Client: The target is a periplasmic protein from Neisseria: MNKRTGTVFLTVLSLVLSPMAVSKEKSINIAEDTSGLPAALSENLARTSLSMGVKEPVNIRSSNEGGNRYAVVSGSSSTSCKIKLSKDDQPKILGVSCK

The starting antibody Fv, numbered sequentially along its heavy chain (HC) and light chain (LC), is: VH: EVQLVQSGAEVKKPGSSVKVSCKASGGSFTDSAISWVRQAPGQGLEWMGAIYVVIDFTNYAQKFQGRVTITADESTSTAYMELSSLRSEDTAVYYCARPKDGDQALHYWGQGTLVTVSS VL: NFMLTQPHSVSESPGKTVTISCTRSSGSIGDYYVQWYQQRPGSAPTTVIYENDKRPSGVPDRFSGSIDSSSNSASLTISGLKTEDEADYYCQSSVGPNNPMVFGGGTKLTVL

This is the structural model for those sequences.
Amino acid sequence: MNKRTGTVFLTVLSLVLSPMAVSKEKSINIAEDTSGLPAALSENLARTSLSMGVKEPVNIRSSNEGGNRYAVVSGSSSTSCKIKLSKDDQPKILGVSCK
Amino acid sequence: EVQLVQSGAEVKKPGSSVKVSCKASGGSFTDSAISWVRQAPGQGLEWMGAIYVVIDFTNYAQKFQGRVTITADESTSTAYMELSSLRSEDTAVYYCARPKDGDQALHYWGQGTLVTVSS
Amino acid sequence: NFMLTQPHSVSESPGKTVTISCTRSSGSIGDYYVQWYQQRPGSAPTTVIYENDKRPSGVPDRFSGSIDSSSNSASLTISGLKTEDEADYYCQSSVGPNNPMVFGGGTKLTVL
Repeated sequence: MNKRTGTVFLTVLSLVLSPMAVSKEKSINIAEDTSGLPAALSENLARTSLSMGVKEPVNIRSSNEGGNRYAVVSGSSSTSCKIKLSKDDQPKILGVSCK
Repeated sequence: EVQLVQSGAEVKKPGSSVKVSCKASGGSFTDSAISWVRQAPGQGLEWMGAIYVVIDFTNYAQKFQGRVTITADESTSTAYMELSSLRSEDTAVYYCARPKDGDQALHYWGQGTLVTVSS
Repeated sequence: NFMLTQPHSVSESPGKTVTISCTRSSGSIGDYYVQWYQQRPGSAPTTVIYENDKRPSGVPDRFSGSIDSSSNSASLTISGLKTEDEADYYCQSSVGPNNPMVFGGGTKLTVL
């Protein structure tokens, strides 16, 4: 049971606001998220990682390396993404690299 | 199917700025990561930065941090790269490029924009 | 500084095989995917190898990529050389989120 799979962006967009925007906001299957990040940030990391070749279901974990904070996003493919984060309680993305 | 069309060549003075555009067609602009890569005459490829459009986040190569600004306009499917405080060493062809959805290699490249900085 | 080192130039005759090396100066070559790009004069680069050893559609199977952990390098091998293969070739990899895209210096291939 993934506690963060329920997070979706603006699921209710009126027909006036472009139905295409609603369809692209489909929820992302996050199987496990041990990062401790805010749910909205985890969803953004997952969405970015999917565009770079990570495939659902997505796993997100934290990593500390050389005094730097990272999130590592992986899934069912061999691709994983490493995302550098600020150390704030509301972290900002500082870099994205996928392997 | 994806095409990237860049703005035309420019001649600039040292100390000025240049803004190069990259209009995308085909594929999903919102789901793309648009890189900017430059190549000085007779030299190799040098990555400058990339914008991840869906999250409006820009990675900058450390060498260009503070001098380059990369942005995107979803309504026109256009990415921009602005390089400030130009010097003669910035004379180069500037390319936009993006991955194919689901992998990381730069499969699609614009035609290149020559920026000449002459003193 | 992280670098990907390539020979400046290589040459070989049509029908023969050439290998272009790409040596990583720090960190492991196997930690991040290696891509290879071909650039003909006056043209934008094109991808010939991605994810170490995969070919995009339209790239002939005489192009192959490999990784060698013992020498900390990647290689592009082109067999059955044709005159149309004459171009510059660049490897590309990553160090991490601060340098997610680093190119090698490039190799000029001459087919004589």

Consultant: All structures here are computer models, and the effects on binding are predicted from them rather than measured.

Client: What does the first step, HC F57E + LC Y33G + LC S94D, do?

Consultant: It is predicted to bind far more weakly. At the start, HC Phe57 lies along the target's Ile93 to Val96, LC Tyr33 hydrogen-bonds to target Ser78 and rests against Lys99, and LC Ser94 bonds to target Ser97. The variant cannot be placed reliably, but removing two rings and bringing charge to a nonpolar patch are plausible costs.

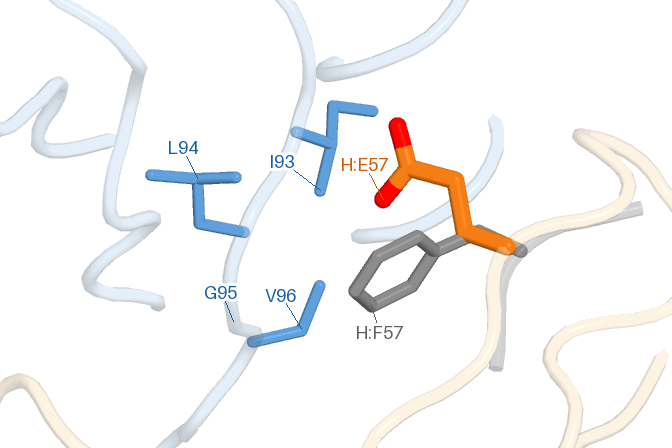
HC F57E overlaid on the earlier pose beside target Ile93 to Val96, with the old side chain gray, the new one orange and target residues blue. Throughout, dashed lines are the polar contacts of just the one model drawn; only those that persist from model to model count as bonds in the text.

Client: And HC F57L + LC G30L + LC P97A?

Consultant: The predicted effect is negative, so the start remains the running best. Leucine offers less surface than HC Phe57, and alanine trims LC Pro97, which touches the target's Tyr70, Lys82, Lys84 and Gly95 to Ser97. LC Gly30 has no consistent contact. Poorer packing is only a guess, since the new binding geometry is uncertain.

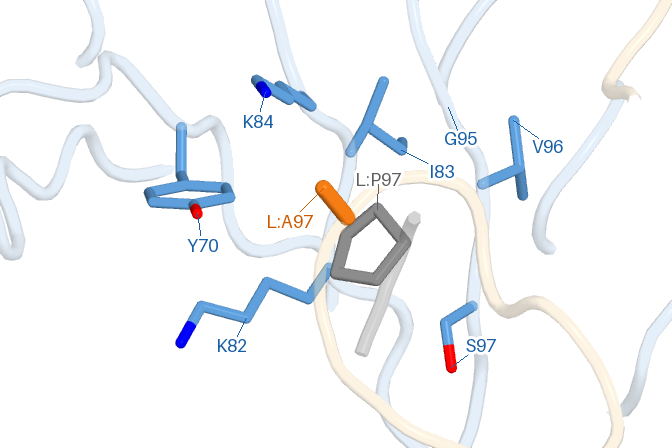
LC P97A overlaid on the earlier pose, near target Tyr70, Lys84 and Ser97.

Client: What about HC Y52L + HC Q104I?

Consultant: This pair is predicted to bind more weakly. It removes the HC Tyr52 ring from the target's Thr48 and Val96, and puts a branched side chain where HC Gln104 meets the target's Met52 and Cys98. Either could spoil the fit, and no dependable model shows which.

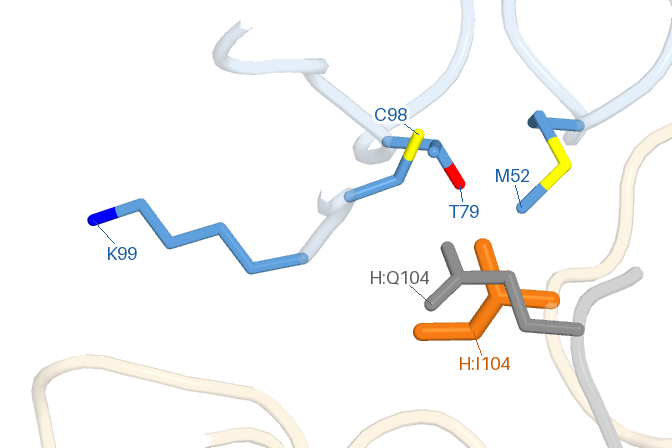
HC Q104I with target Met52, Thr79, Cys98 and Lys99.

Client: How does HC D31L + HC D101Q + LC P97L fare?

Consultant: Predicted binding is about unchanged, and the edits are not kept. HC Leu31 gains contact with target Arg47, while HC Gln101 only grazes target Ser51, as the aspartate does. LC Leu97 retains part of proline's footprint, but its neighbours lose their hydrogen bonds to the target's Ser97 and Lys84. Gains and losses may cancel.

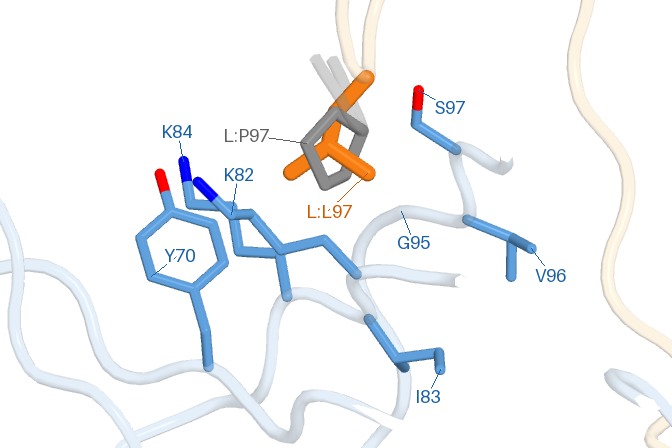
LC P97L with target Tyr70, Lys84 and Gly95 to Ser97.

Client: What happens with HC F57Y + HC N59I?

Consultant: It is predicted to bind more tightly and becomes the running best. HC Tyr57 keeps a ring on the target's Ile93 to Val96, although HC Ile59 gives up asparagine's bond to the backbone of target Val96. The binder shifts, bringing HC Pro99 against target Ser51 and HC Asp101 against target Leu50, while HC Gln104 leaves target Met52. The new seating may explain the gain, but neither edit can be credited alone.

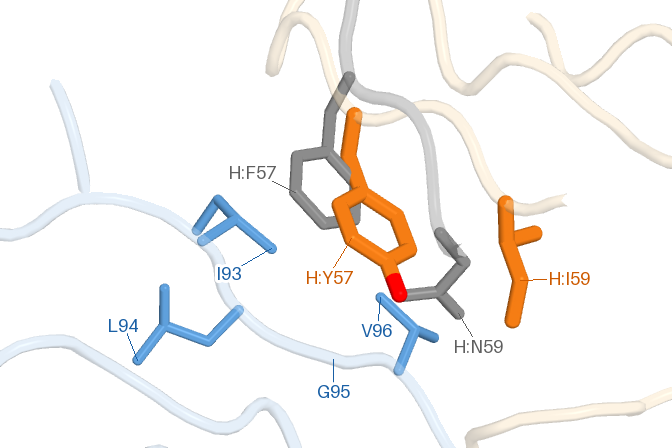
HC F57Y + HC N59I beside target Ile93 to Val96.

Client: On that background, what does HC Y52R + HC D101R do?

Consultant: The predicted effect is strongly negative. In the running best, HC Tyr52 leans on target Met52 and HC Asp101 on target Leu50. Long, charged arginines probably suit these hydrophobic helix residues poorly, though the variant yields no trustworthy arrangement to inspect.

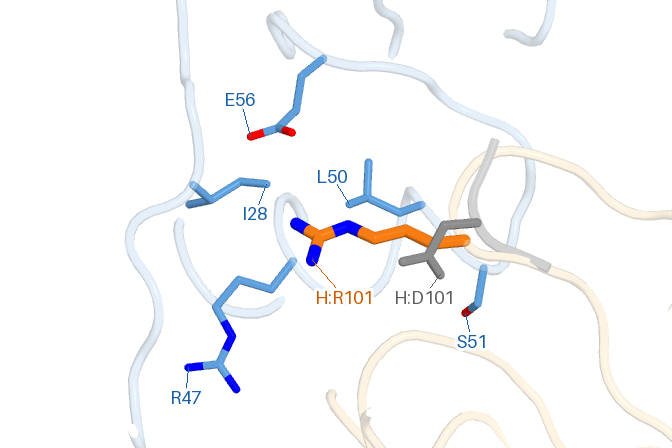
HC D101R overlaid on the earlier pose, near target Arg47, Leu50 and Ser51.

Client: And HC D101I + LC D31F + LC E51A?

Consultant: The predicted effect is probably negative, so the running best stands. HC Ile101 covers both Leu50 and Ser51 of the target, but HC Pro99 loses its contact with that serine. LC position 31 still only brushes target Lys99, and LC position 51 has no lasting contact either way. The contacts give no clear reason for a loss.

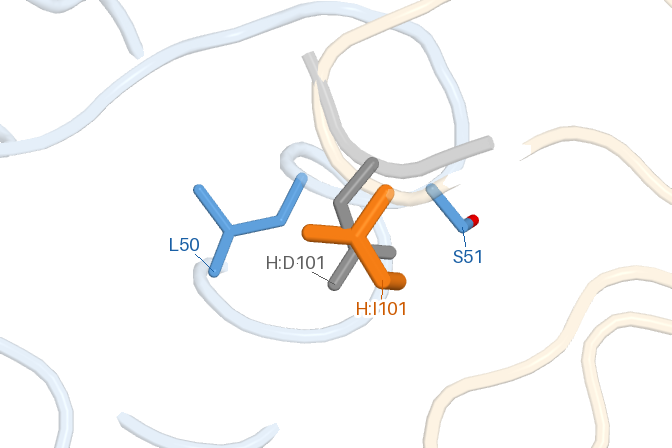
HC D101I with target Leu50 and Ser51.

Client: What comes of HC A33S + HC D101M + HC G102S?

Consultant: That variant is predicted to bind much more weakly. HC Met101 stays on target Leu50, and HC Ser33 loses a faint touch on target Ser51. The main-chain hydrogen bond between HC Gly102 and target Leu50 gives way to one from the serine's backbone to target Lys55. Glycine permits turns that other residues resist, so a reshaped CDR-H3 loop may be responsible.

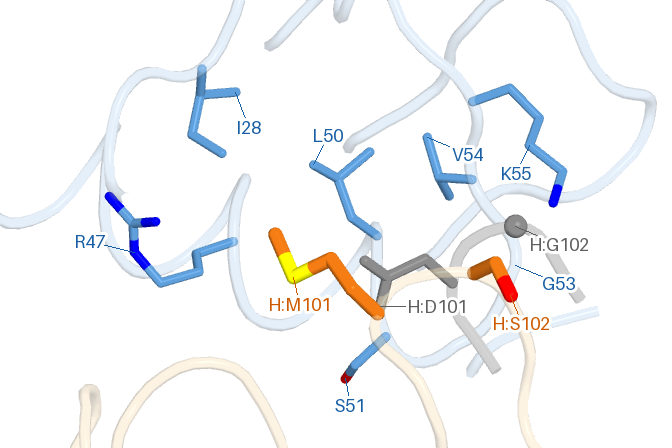
HC G102S + HC D101M near target Leu50, Ser51 and Lys55.

Client: How about HC G102I + HC D103P + LC S94D?

Consultant: A large negative effect is predicted, with no reliable placement. HC Asp103 only skims the target's Leu50 to Gly53, and LC Ser94 is just within reach of target Cys98. Replacing HC Gly102 with a branched residue, next to a rigid proline, could keep the loop from making its backbone bond to the target helix.

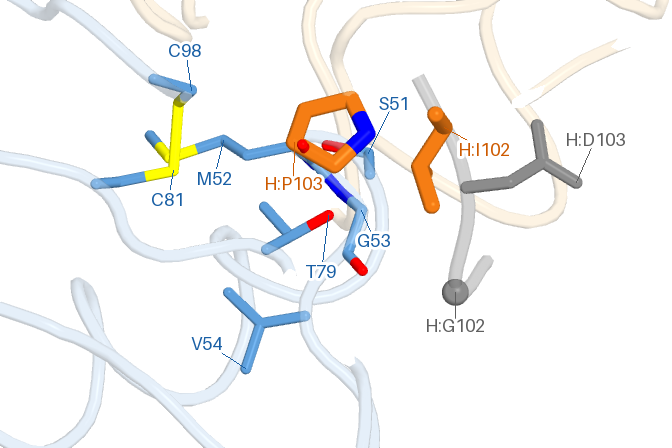
HC D103P + HC G102I overlaid on the earlier pose, near target Ser51, Met52 and Gly53.

Client: What does HC Y57F + HC I59N + HC D101Y give?

Consultant: The predicted effect is positive, making this the running best. HC Phe57 covers the same stretch as the tyrosine, HC Asn59 regains its bond to the backbone of target Val96, and HC Tyr101 reaches target Lys26 as well as Leu50. Two edits are reversions, so this design differs from the start only by HC D101Y. That points to Tyr101, whose ring plausibly suits the target's leucine better than a carboxylate does.

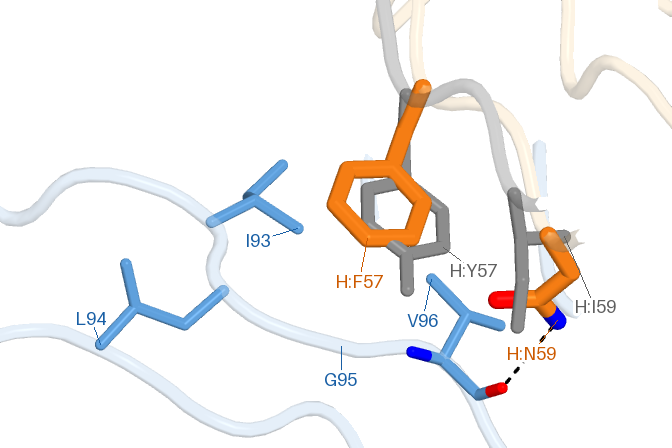
HC Y57F + HC I59N beside target Ile93 to Val96.

Client: From there, what about HC I55W + HC K100L + HC G102W?

Consultant: It is predicted to bind far more weakly. HC Ile55 fits against the target's Asn44, Thr48 and Ile93, the HC Gly102 backbone bonds to target Leu50 and Lys55, and HC Lys100 makes little contact. Tryptophans may crowd those close approaches, but the variant's position is too uncertain to tell.

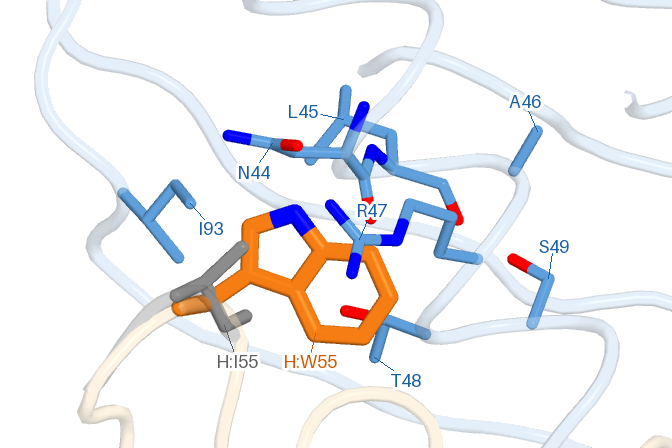
HC I55W overlaid on the earlier pose, near target Asn44, Thr48 and Ile93.

Client: And HC Y52F + HC F57L + HC Q104R?

Consultant: Here the predicted effect is strongly negative. HC Phe52 keeps tyrosine's contacts, but HC Leu57 loses the target's Ile93 and Val96. HC Arg104 trades glutamine's hydrogen bonds with target Thr79 and Lys99 for bonds to the target backbone at Met52 and Cys98. The shrunken hydrophobic contact at HC position 57 is a likely contributor, though it is not isolated.

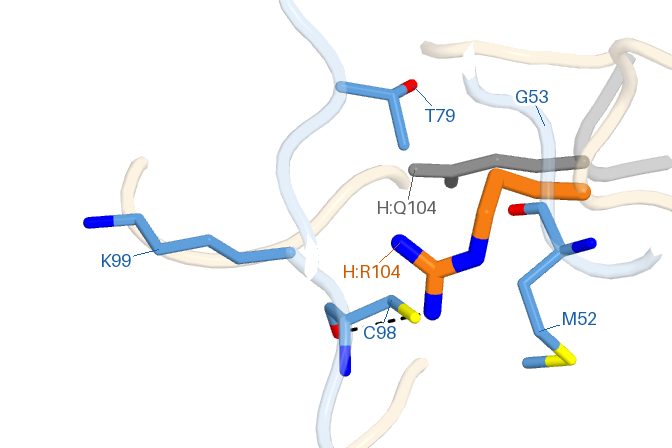
HC Q104R with target Met52, Thr79, Cys98 and Lys99.

Client: What is the outcome of HC D103Q + LC V95G + LC P97D?

Consultant: This design is predicted to bind more tightly, and all three edits carry forward. HC Gln103 stays at the fringe of the target's Ser51 to Gly53, and LC position 95 has no regular contact before or after. LC Asp97 gives up proline's packing on target Ser97 and sits loosely near target Lys84, where its charge might help. HC Gln104 also gains a bond to the backbone of target Met52. The benefit may be indirect, as the edited residues' own contacts explain little.

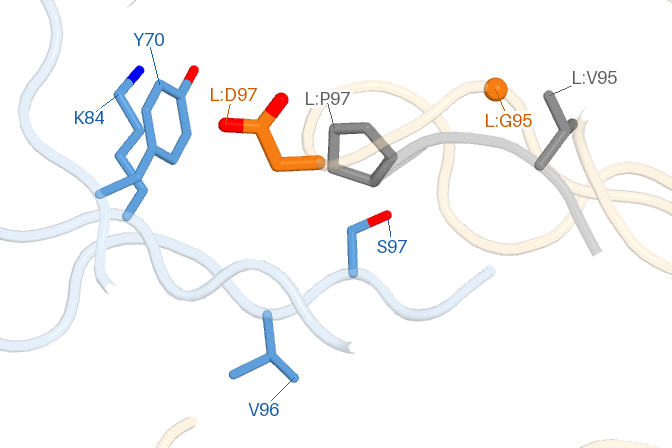
LC P97D + LC V95G near target Tyr70, Lys84, Val96 and Ser97.

Client: How does HC Y52K + HC F57V + LC Y33D compare?

Consultant: It is predicted to bind much more weakly. HC Lys52 loses target Thr48, HC Val57 holds only target Ile93, and LC Asp33 abandons tyrosine's bonds to the target's Ser78 and Thr79 along with its packing on Lys99. The binder also moves. These replacements seem unable to cover the surfaces that the three rings span.

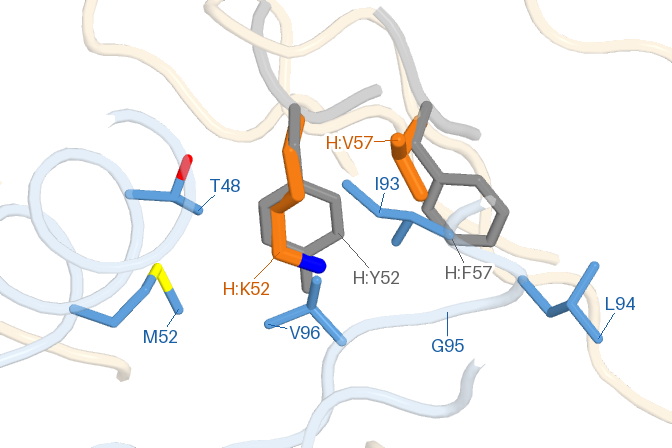
HC F57V + HC Y52K with target Thr48, Met52 and Ile93 to Val96.

Client: What about HC V54L + HC P99I + HC K100R?

Consultant: The predicted effect is essentially neutral, so the running best stays. HC Leu54 meets the target's Asn44 and Arg47 just as valine does, while HC Ile99 and HC Arg100 make only glancing contact around target Ser51. Conservative or peripheral changes appear tolerated here.

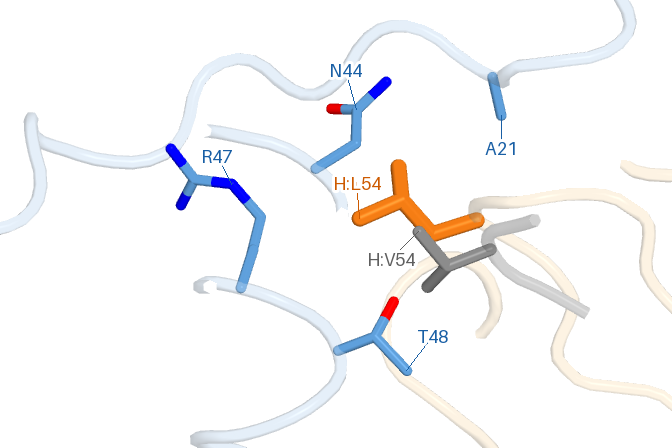
HC V54L near target Asn44, Arg47 and Thr48.

Client: And HC F57L + HC Q103F + HC Q104Y?

Consultant: This step has a large negative predicted effect. It takes the HC Phe57 ring off the target strand and removes the HC Gln104 amide that bonds to target Met52, while adding bulk at the lightly engaged HC position 103. Lost packing and crowding are both possible, as the models settle on no clear arrangement.

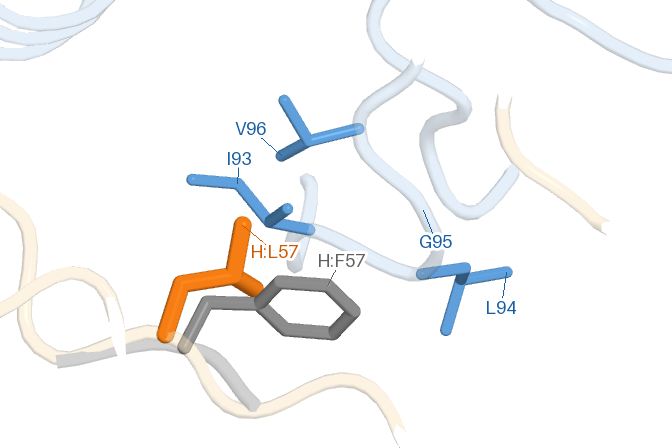
HC F57L overlaid on the earlier pose beside target Ile93 to Val96.

Client: What does HC Y52F + HC Y101L + HC Q103M do?

Consultant: The variant is predicted to bind far more weakly. HC Phe52 preserves its packing and HC Met103 remains marginal, but HC Leu101 hardly reaches target Leu50, whereas tyrosine covers it and Ser51. HC Gly102 and HC Gln104 lose their bonds to the target's Ser51 and Met52. A looser CDR-H3 seems to outweigh a new salt bridge from HC Asp31 to target Arg47, though the missing hydroxyl at HC position 52 could also matter.

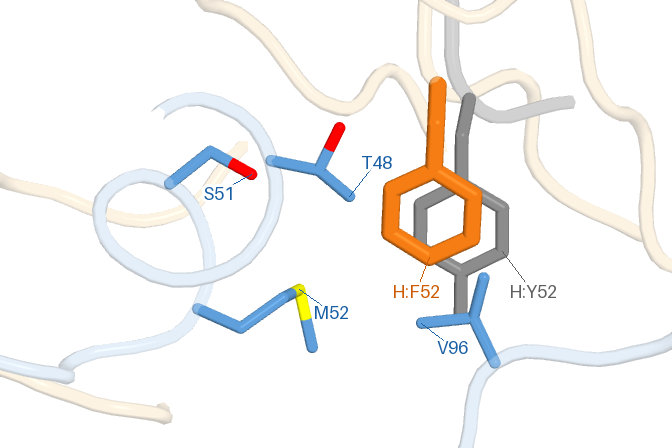
HC Y52F with target Thr48, Ser51, Met52 and Val96.

Client: And HC Y52T + HC V54Q?

Consultant: The predicted effect is strongly negative. HC Thr52 hydrogen-bonds to target Ser51 but forfeits the ring's contacts with the target's Thr48, Met52 and Val96. HC Gln54 keeps target Arg47 and loses Asn44. The binder shifts, and HC Ile55, Phe57 and Tyr101 each shed some packing. A small polar residue apparently cannot replace a ring that bridges helix and strand.

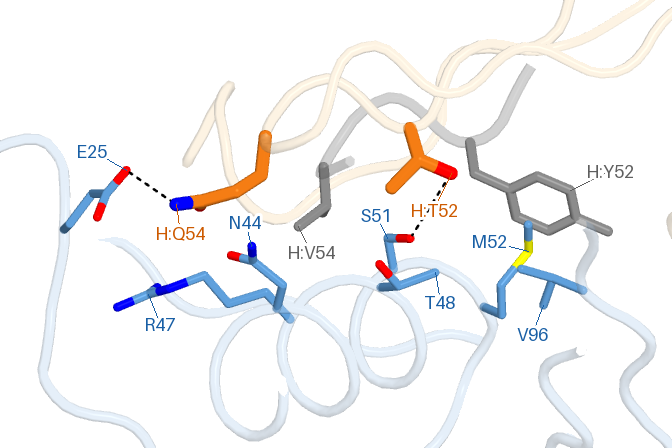
HC Y52T + HC V54Q near target Asn44, Arg47, Thr48, Ser51 and Met52.

Client: Which design is best overall?

Consultant: The one carrying HC D101Y + HC D103Q + LC V95G + LC P97D, which is predicted to bind far more tightly than the start and has a confidently modelled interface: VH: EVQLVQSGAEVKKPGSSVKVSCKASGGSFTDSAISWVRQAPGQGLEWMGAIYVVIDFTNYAQKFQGRVTITADESTSTAYMELSSLRSEDTAVYYCARPKYGQQALHYWGQGTLVTVSS VL: NFMLTQPHSVSESPGKTVTISCTRSSGSIGDYYVQWYQQRPGSAPTTVIYENDKRPSGVPDRFSGSIDSSSNSASLTISGLKTEDEADYYCQSSGGDNNPMVFGGGTKLTVL

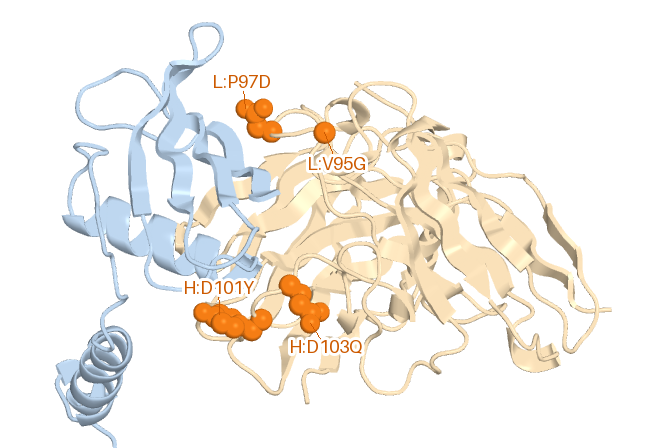
The whole final complex, with the target pale blue, the binder pale orange and side chains that differ from the start as orange spheres.

Client: So what does this target want from a binder?

Consultant: The predictions favor aromatic rings across its helix and strand: HC Tyr52 on the target's Thr48, Met52 and Val96, HC Phe57 along its Ile93 to Val96, and HC Tyr101 on its Leu50 and Ser51. Aliphatic residues fill in around target Asn44, with valine or leucine at HC position 54 and isoleucine at 55.

They also favor hydrogen bonds to the target backbone, from a flexible HC Gly102 and the amides of HC Gln104 and HC Asn59, although one improved design does without the asparagine. LC Tyr32 and LC Tyr33 rest against target Lys99, with Tyr33 also bonding to the target's Ser78 and Thr79. There is more room for change at the edges, such as HC position 103 and LC positions 95 and 97.

Because the edits come in groups, individual roles remain inferences. Still, the predictions argue against smaller or charged replacements for HC Tyr52, HC Phe57 and LC Tyr33, against branched or bulkier residues at HC position 104, and against any side chain at HC position 102.